# Side-chain chemistry at a minibinder interface with an ArpU family regulator

The site on this ArpU family transcriptional regulator posed a mixed chemical problem. Its largely helical surface placed aliphatic and aromatic side chains beside several carboxylates, so a binder had to cover nonpolar patches without leaving charged groups buried and unpaired. Every reported effect, like every structure, came from computational prediction rather than measurement.

Target sequence: MNNFELVDIPEFDYMNTKREVYKVIKNYKRAMNKLYLNSNPKITPNYSIVPPSRTNQFHSSTERAALYSLDQGEKFAKYVEYVDNAMNSLSEKYRVIVYRCFFKNESDTKVGMDLNYSESSIRDLRRQALELFSYALKVDKHK

Starting 65-residue minibinder: SKSRIIFLFSIFRALLRLLDRILSSLSSSSSSEDEIDDLRFFLQQRIFRIFMRAIKKVRKEEEQQ

Backbone model:
Amino acid sequence: MNNFELVDIPEFDYMNTKREVYKVIKNYKRAMNKLYLNSNPKITPNYSIVPPSRTNQFHSSTERAALYSLDQGEKFAKYVEYVDNAMNSLSEKYRVIVYRCFFKNESDTKVGMDLNYSESSIRDLRRQALELFSYALKVDKHK
Amino acid sequence: SKSRIIFLFSIFRALLRLLDRILSSLSSSSSSEDEIDDLRFFLQQRIFRIFMRAIKKVRKEEEQQ
């Protein structure tokens, strides 16, 4: 029995890491949509809601809504940038696999046909690409 | 300043709208939808990268003042 190997090195947890990576991708897509498609959030002034413990510095709901939207926009932009940097840290081979397999959710059969890999080779590359991307995102999980 | 950042966001959105119009024209002429979707993703990332460099430049100038 090889007990030292079991104790010294925690095994990479593919399934939990995959779950975290998909969560990041979902949030990335949401952030991009907020930056681009949701440019006019509905801002409805509500006379019955007044912050009781704050100074009433808000002079216009339109001006305050614009400042709030800018704060949120910069946060979404930084999130998108973080994910873009992780993608760009990968070699082209793994970046393509991450894009097609995890962003577009294409089947191993389709990706293999298009890139001239066997289905078993794509399966291996997908696992390798997820691991590398998770390290760049700092969301890798180990058992 | 915040007004410069707001202006950059408006330019970013305008550039993305222009990109969508160009890609719609290409979609009607010759390219497959998958190729257009891939091109949109790539070009959106290029535009976004330029936008973030501009944002960072404005923020850096504010810190130096």
């Amino acid at each position: 029995m090889n007990n030292f190997e079991l104790v010294d090195i925690p095994e990479f947890d593919y399934m939990n890491t995959k779950r975290e990576v998909y969560k990041v991708i979902k949030n990335y897509k949401r952030a991009m949509n907020k930056l681009y498609l949701n440019s006019n959030p509905k801002i409805t002034p509500n006379y019955s809601i007044v912050p009781p413990s704050r100074t009433n510095q808000f002079h216009s709901s339109t001006e305050r809504a614009a400042l709030y939207s800018l704060d949120q926009g910069e946060k979404f932009a930084k999130y998108v940038e973080y994910v873009d940097n992780a993608m760009n840290s990968l070699s082209e081979k793994y970046r393509v696999i991450v894009y097609r397999c995890f962003f577009k959710n294409e089947s191993d059969t389709k990706v293999g046909m298009d890139l001239n890999y066997s289905e078993s080779s794509i399966r291996d590359l997908r696992r390798q690409a997820l691991e590398l991307f998770s390290y760049a995102l700092k969301v890798d999980k180990h058992k | 300043s915040k007004s410069r950042i707001i202006f950059l966001f408006s330019i970013f959105r305008a550039l993305l709208r222009l990109l969508d119009r160009i890609l719609s024209s290409l979609s009607s002429s010759s390219s497959s939808e998958d190729e257009i979707d891939d091109l949109r993703f790539f070009l959106q990332q290029r535009i976004f990268r330029i936008f973030m460099r501009a944002i960072k430049k404005v923020r850096k100038e504010e810190e130096q003042q």

The binder's first helix lay against target Leu70 and Tyr36, while its second ran from target Tyr99 and Phe103 past Ala77 to Glu74. Each variant carried replacements in the binder and was compared with the baseline, the best design at that point.

## The surface around target Leu70 and Ala77

The Lys2Ser and Phe9Pro variant was predicted to bind the target far worse than the starting design. Binder Lys2 had rested on target Leu70, and Phe9 had covered target Leu70, Gly73 and Glu74. The variant could not be placed reliably on the target. Proline lacks a backbone amide hydrogen and probably disrupted the first helix while also removing the ring, although its effect was not isolated.

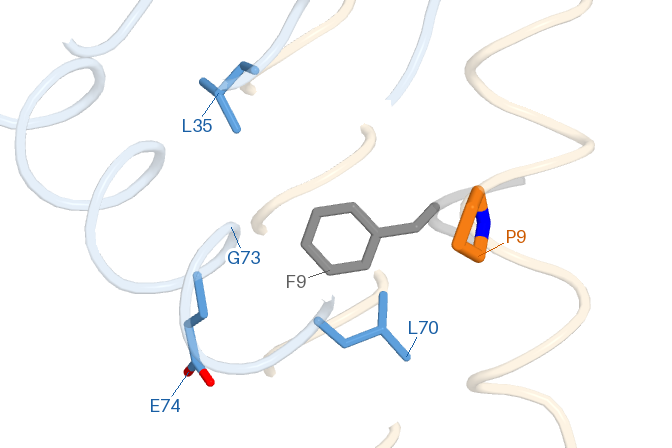
Phe9Pro near target Leu35, Leu70, Gly73 and Glu74, with the old side chain gray, the new one orange and target residues blue. Dashes in these pictures mark polar contacts in a single prediction; a bond that most other predictions lack is treated as absent in the text.

Arg13Trp with Phe48Met left the modelled grip about as tight as before, and the baseline was retained. Binder Arg13 had hydrogen-bonded to the backbone of target Leu35 and touched Ser39, whereas tryptophan lay against target Asn38 and Ser39. Methionine kept the phenylalanine's contacts with target Ala77 and Val80, but not Glu81. Binder Gln44 gained a hydrogen bond to target Tyr36, so gains and losses may have cancelled.

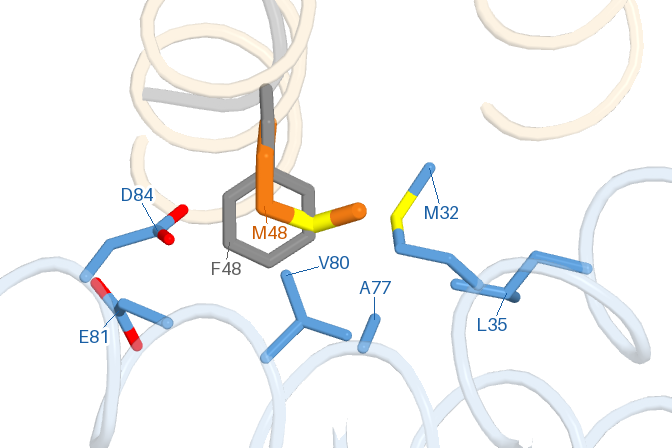
Phe48Met beside target Ala77, Val80 and Glu81.

The Ile5Thr and Arg59Gly variant was expected to show weaker binding than the baseline. Binder Ile5 had reached target Leu70 and Glu74, but the smaller threonine reached only Leu70. Glycine, a poor helix former, abolished the salt bridge from position 59 to target Glu74, and binder Met52 lost contact with target Ala77 and Glu81. Either replacement could have contributed.

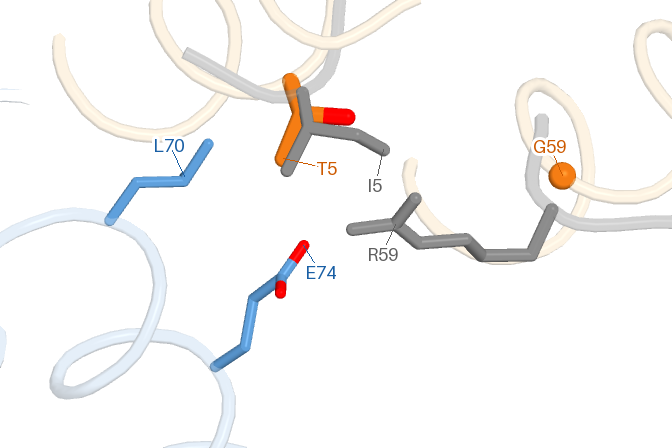
Ile5Thr and Arg59Gly with target Leu70 and Glu74.

## Target Glu81 and the Tyr36 flank

For Asp37Glu with Lys56Tyr, the prediction was better binding, and this variant became the baseline. Binder position 37 remained peripheral, grazing target Tyr99 and now also Lys104. At position 56, a salt bridge to target Glu81 gave way to a hydrogen bond plus packing against the same residue. Tyrosine can satisfy a carboxylate while covering its aliphatic stem, a plausible source of the gain, though the replacements were not tested separately.

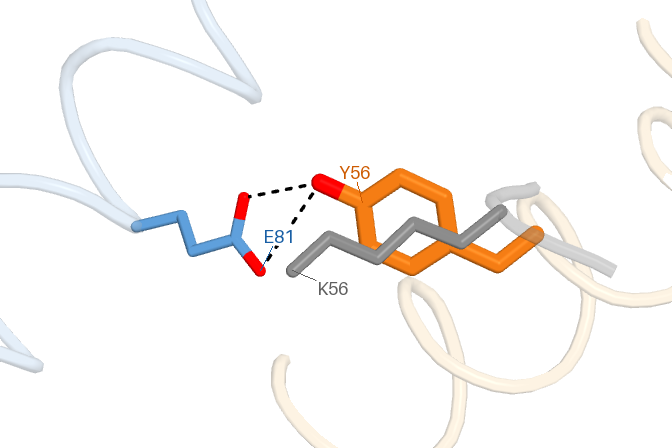
Lys56Tyr next to target Glu81.

Leu16Ile with Arg59Leu made the binder hold less tightly in the model. Isoleucine still lay on target Tyr36, as leucine had, but the hydrogen bond from binder Asp20 to that tyrosine disappeared. Binder Leu59 made no lasting contact where arginine had paired with target Glu74. New packing of binder Phe12 and Gln44 on target Tyr36 apparently did not offset these polar losses.

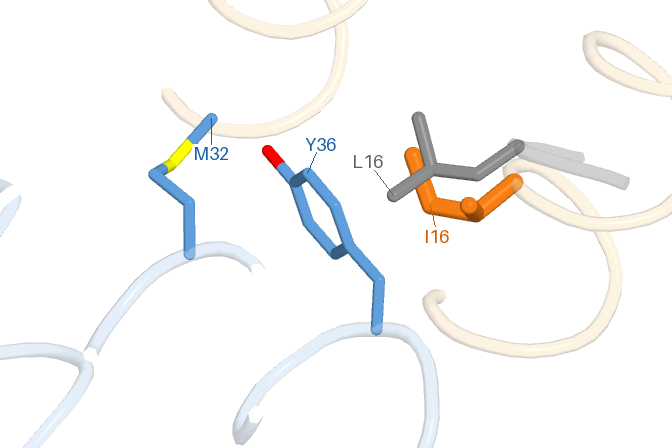
Leu16Ile beside target Met32 and Tyr36.

The Phe9His and Glu37Ile variant was computed to have much weaker binding than the baseline. The smaller, more polar histidine kept target Leu70 and Glu74 but lost the phenylalanine's contacts with Ser39 and Gly73. Binder Ile37 packed on target Tyr99, which glutamate had only brushed. The whole binder shifted, losing its hydrogen bond to target Tyr36 and bringing binder Glu33 and Asp38 near target Glu106 and Glu92, respectively. Repulsion between these carboxylates may have added to the cost.

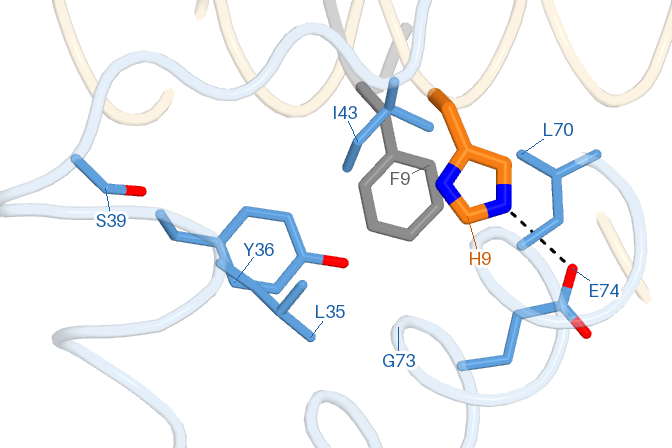
Phe9His among target Ser39, Leu70, Gly73 and Glu74.

With Leu16Phe and Phe48Trp, the predicted result was far worse binding. Binder Leu16 had rested on target Tyr36, and Phe48 on target Ala77, Val80 and Glu81. No dependable binding position emerged for the variant. Both side chains grew, which suggested crowding without showing where it arose.

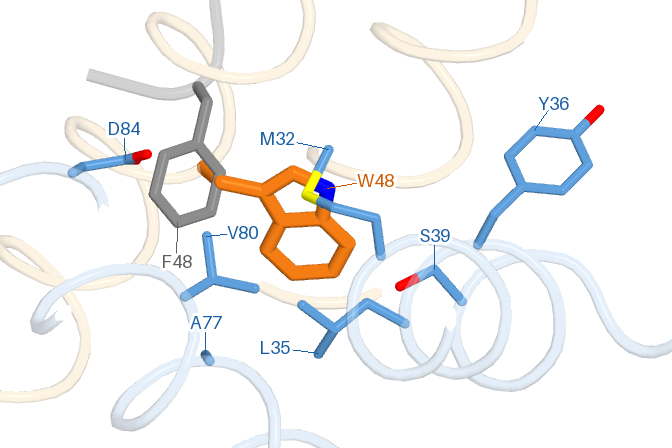
Phe48Trp with target Leu35, Ala77, Val80 and Asp84.

Asp20Ile with Arg49Gln greatly loosened the modelled hold on the target. Binder Asp20 had accepted a hydrogen bond from target Tyr36, whereas isoleucine, with no polar side-chain atoms, scarcely reached it. Binder position 49 only skimmed target Asn88 before and after. The lost hydrogen bond was the more evident explanation, although removing the arginine's charge near an acidic surface may also have mattered.

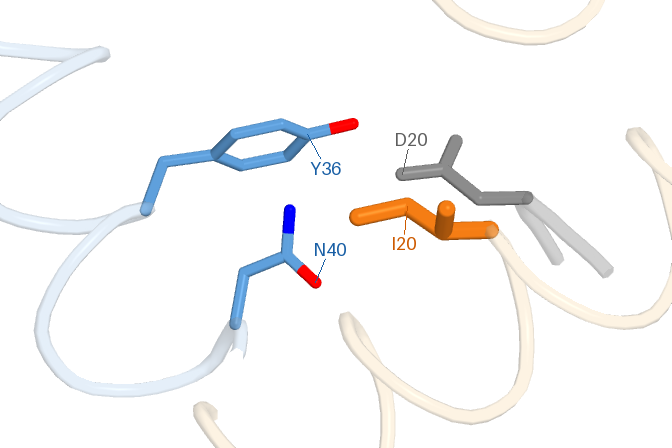
Asp20Ile near target Tyr36 and Asn40.

## The central patch and the aromatic cluster

The Ile5Lys and Phe48Tyr variant was expected to bind much more weakly than the baseline. Binder Ile5 had packed on target Leu70, and Phe48 on target Ala77, Val80 and Glu81, but the variant had no trustworthy placement. A charge beside the leucine, or a hydroxyl pushed into a mostly nonpolar patch, could each have been responsible.

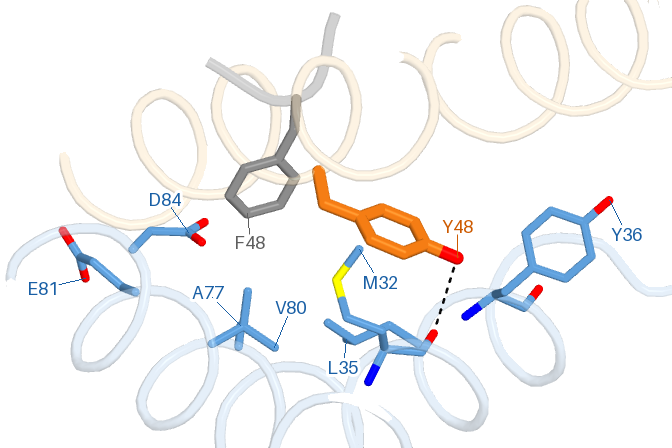
Phe48Tyr alongside target Ala77, Val80, Glu81 and Asp84.

The prediction for Ile6Ala with Phe48Leu was better binding, and both replacements were carried into the new baseline. Alanine still touched target Leu70, and leucine preserved the phenylalanine's contacts with target Ala77, Val80 and Glu81. In addition, binder Phe51 reached target Ala77, and binder Met52 reached target Lys78 and Glu81. The smaller side chains may together have let the helices settle closer.

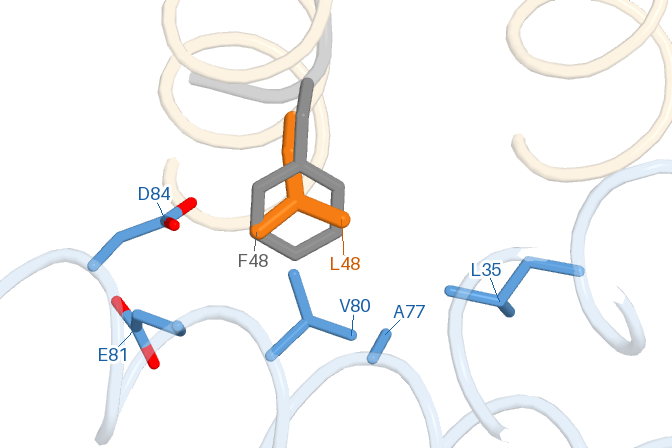
Phe48Leu against target Ala77, Val80 and Glu81.

Phe41Met with Tyr56Gln left the binder sticking far less tightly in the prediction. Binder Phe41 had nestled among target Tyr28, Met87, Tyr99 and Phe103, while Tyr56 had packed on and hydrogen-bonded to target Glu81. The variant's position on the target was unresolved. Exchanging both rings for flexible chains probably weakened separate anchoring points at once.

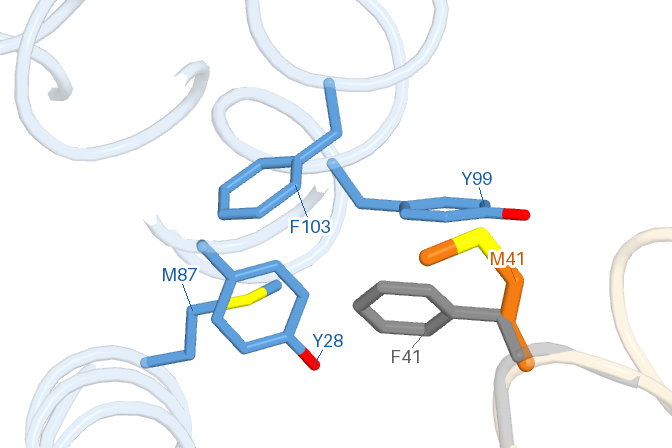
Phe41Met near target Tyr28, Met87, Tyr99 and Phe103, with the variant laid onto the earlier design's pose.

## Target Asp71, Asp84 and the Met32 and Tyr36 patch

The Lys2Glu and Phe42Trp variant had weaker computed binding than the baseline. Binder Lys2 had by then packed on target Leu67 and formed a salt bridge with target Asp71; glutamate lost that bridge and only grazed target Leu67 and Leu70. Binder Phe42 had made no stable contact, whereas tryptophan reached target Met87, Arg95 and Tyr99. This added surface apparently failed to compensate for the charge reversal and the departure of binder Phe51 from target Ala77.

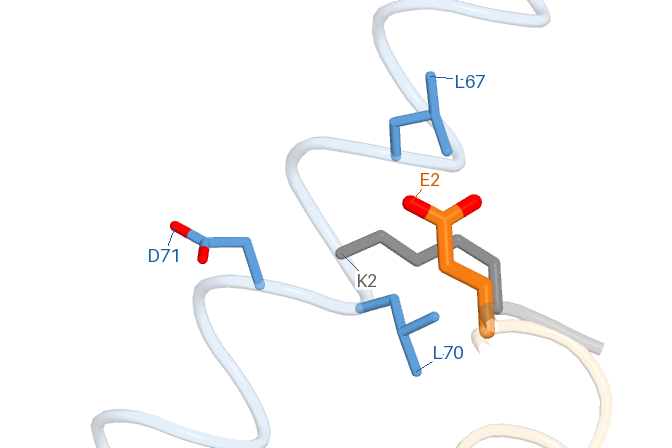
Lys2Glu near target Leu67, Leu70 and Asp71.

For Leu16Met with Gln45Arg, the model indicated worse binding. Methionine kept target Tyr36 but lost the leucine's contact with target Met32. Binder Gln45 had hydrogen-bonded to target Asp84; arginine formed a salt bridge there and a hydrogen bond to target Asn88, and binder Arg49 also paired with Asp84. However, binder Leu48, Phe51 and Ile55 lost target Glu81, Ala77 and Glu74, respectively, suggesting that the polar gains came at the expense of close packing.

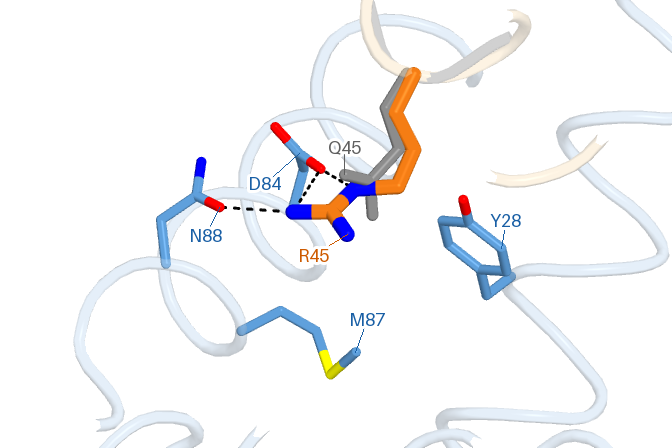
Gln45Arg beside target Asp84 and Asn88.

Leu16Phe with Phe42Trp sharply reduced the predicted grip. Phenylalanine contacted target Met32 and Tyr36, as leucine had, and tryptophan brought the previously unengaged position 42 against target Arg95 and Tyr99. Binder Phe51 again lost target Ala77. These modest changes did not explain so large a decline.

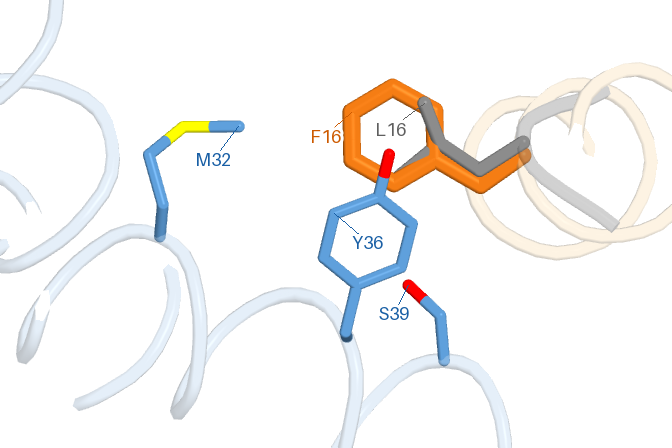
Leu16Phe with target Met32, Tyr36 and Ser39.

The Ile5Val and Leu16Phe variant was expected to bind far more weakly than the baseline. Valine packed on target Leu70, whereas isoleucine had only brushed target Glu74. Binder Phe16 retained target Tyr36 but not Met32, while binder Lys2 lost target Leu67 and Ile55 lost target Glu74. The bulkier ring may have disturbed the fit some distance away.

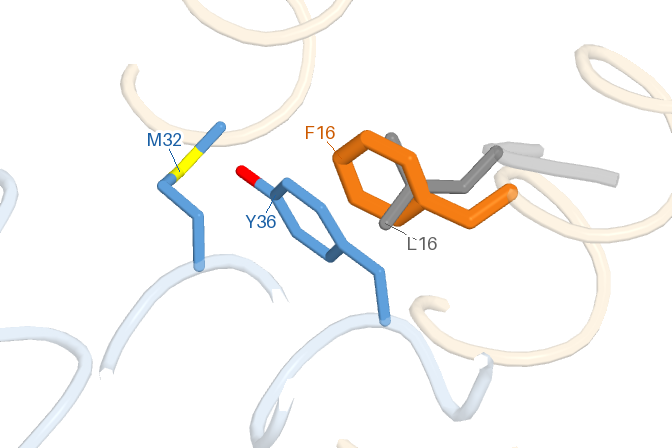
Leu16Phe, in the variant with Ile5Val, near target Met32 and Tyr36.

With Lys2Glu and Leu16Phe, predicted binding was worse. Glutamate again gave up the lysine's contacts with target Leu67 and Asp71, barely reaching Leu70, while phenylalanine kept the leucine's contacts with target Met32 and Tyr36. Every variant containing Leu16Phe had fared below its baseline, which implicated the ring, although it was never tested alone.

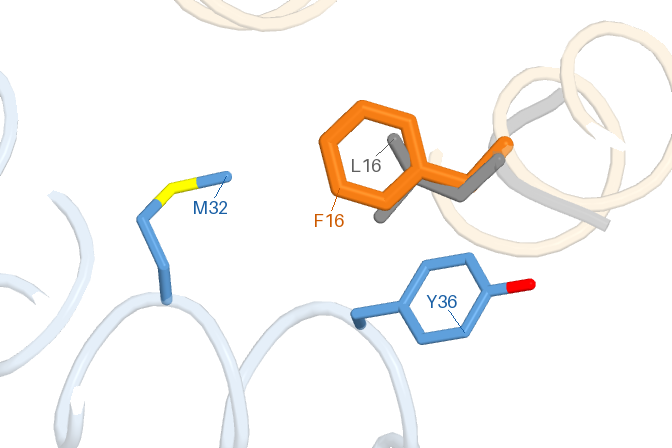
Leu16Phe, in the variant with Lys2Glu, beside target Met32 and Tyr36.

## The interface as a whole

The best design carried Ile6Ala, Asp37Glu, Phe48Leu and Lys56Tyr. It had a confidently modelled interface and was predicted to bind better than the starting design.

Final sequence: SKSRIAFLFSIFRALLRLLDRILSSLSSSSSSEDEIEDLRFFLQQRILRIFMRAIYKVRKEEEQQ

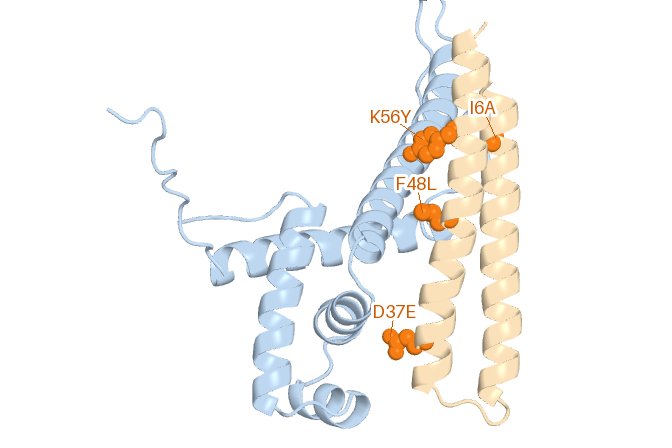
The final complex, with the target pale blue, the binder pale orange and side chains differing from the start as orange spheres.

Because replacements came in pairs, preferences at individual positions remained inferences. The predictions favored phenylalanine at binder position 9, over target Gly73, and at 41, within the target's aromatic cluster. They favored leucine at 16, against target Met32 and Tyr36, and at 48, against target Ala77 and Val80, with isoleucine kept at 5 and alanine sufficient at 6.

Around this packing, the predictions favored binder Lys2 and Arg59 opposite target Asp71 and Glu74, and binder Asp20, Gln45 and Tyr56 as hydrogen-bond partners for target Tyr36, Asp84 and Glu81. Binder Asp38, never replaced, paired with target Tyr99 and Lys104. The predictions argued against proline within the first helix, an acid at position 2, added bulk at 16, 42 or 48, and nonpolar replacements at 20 or 59.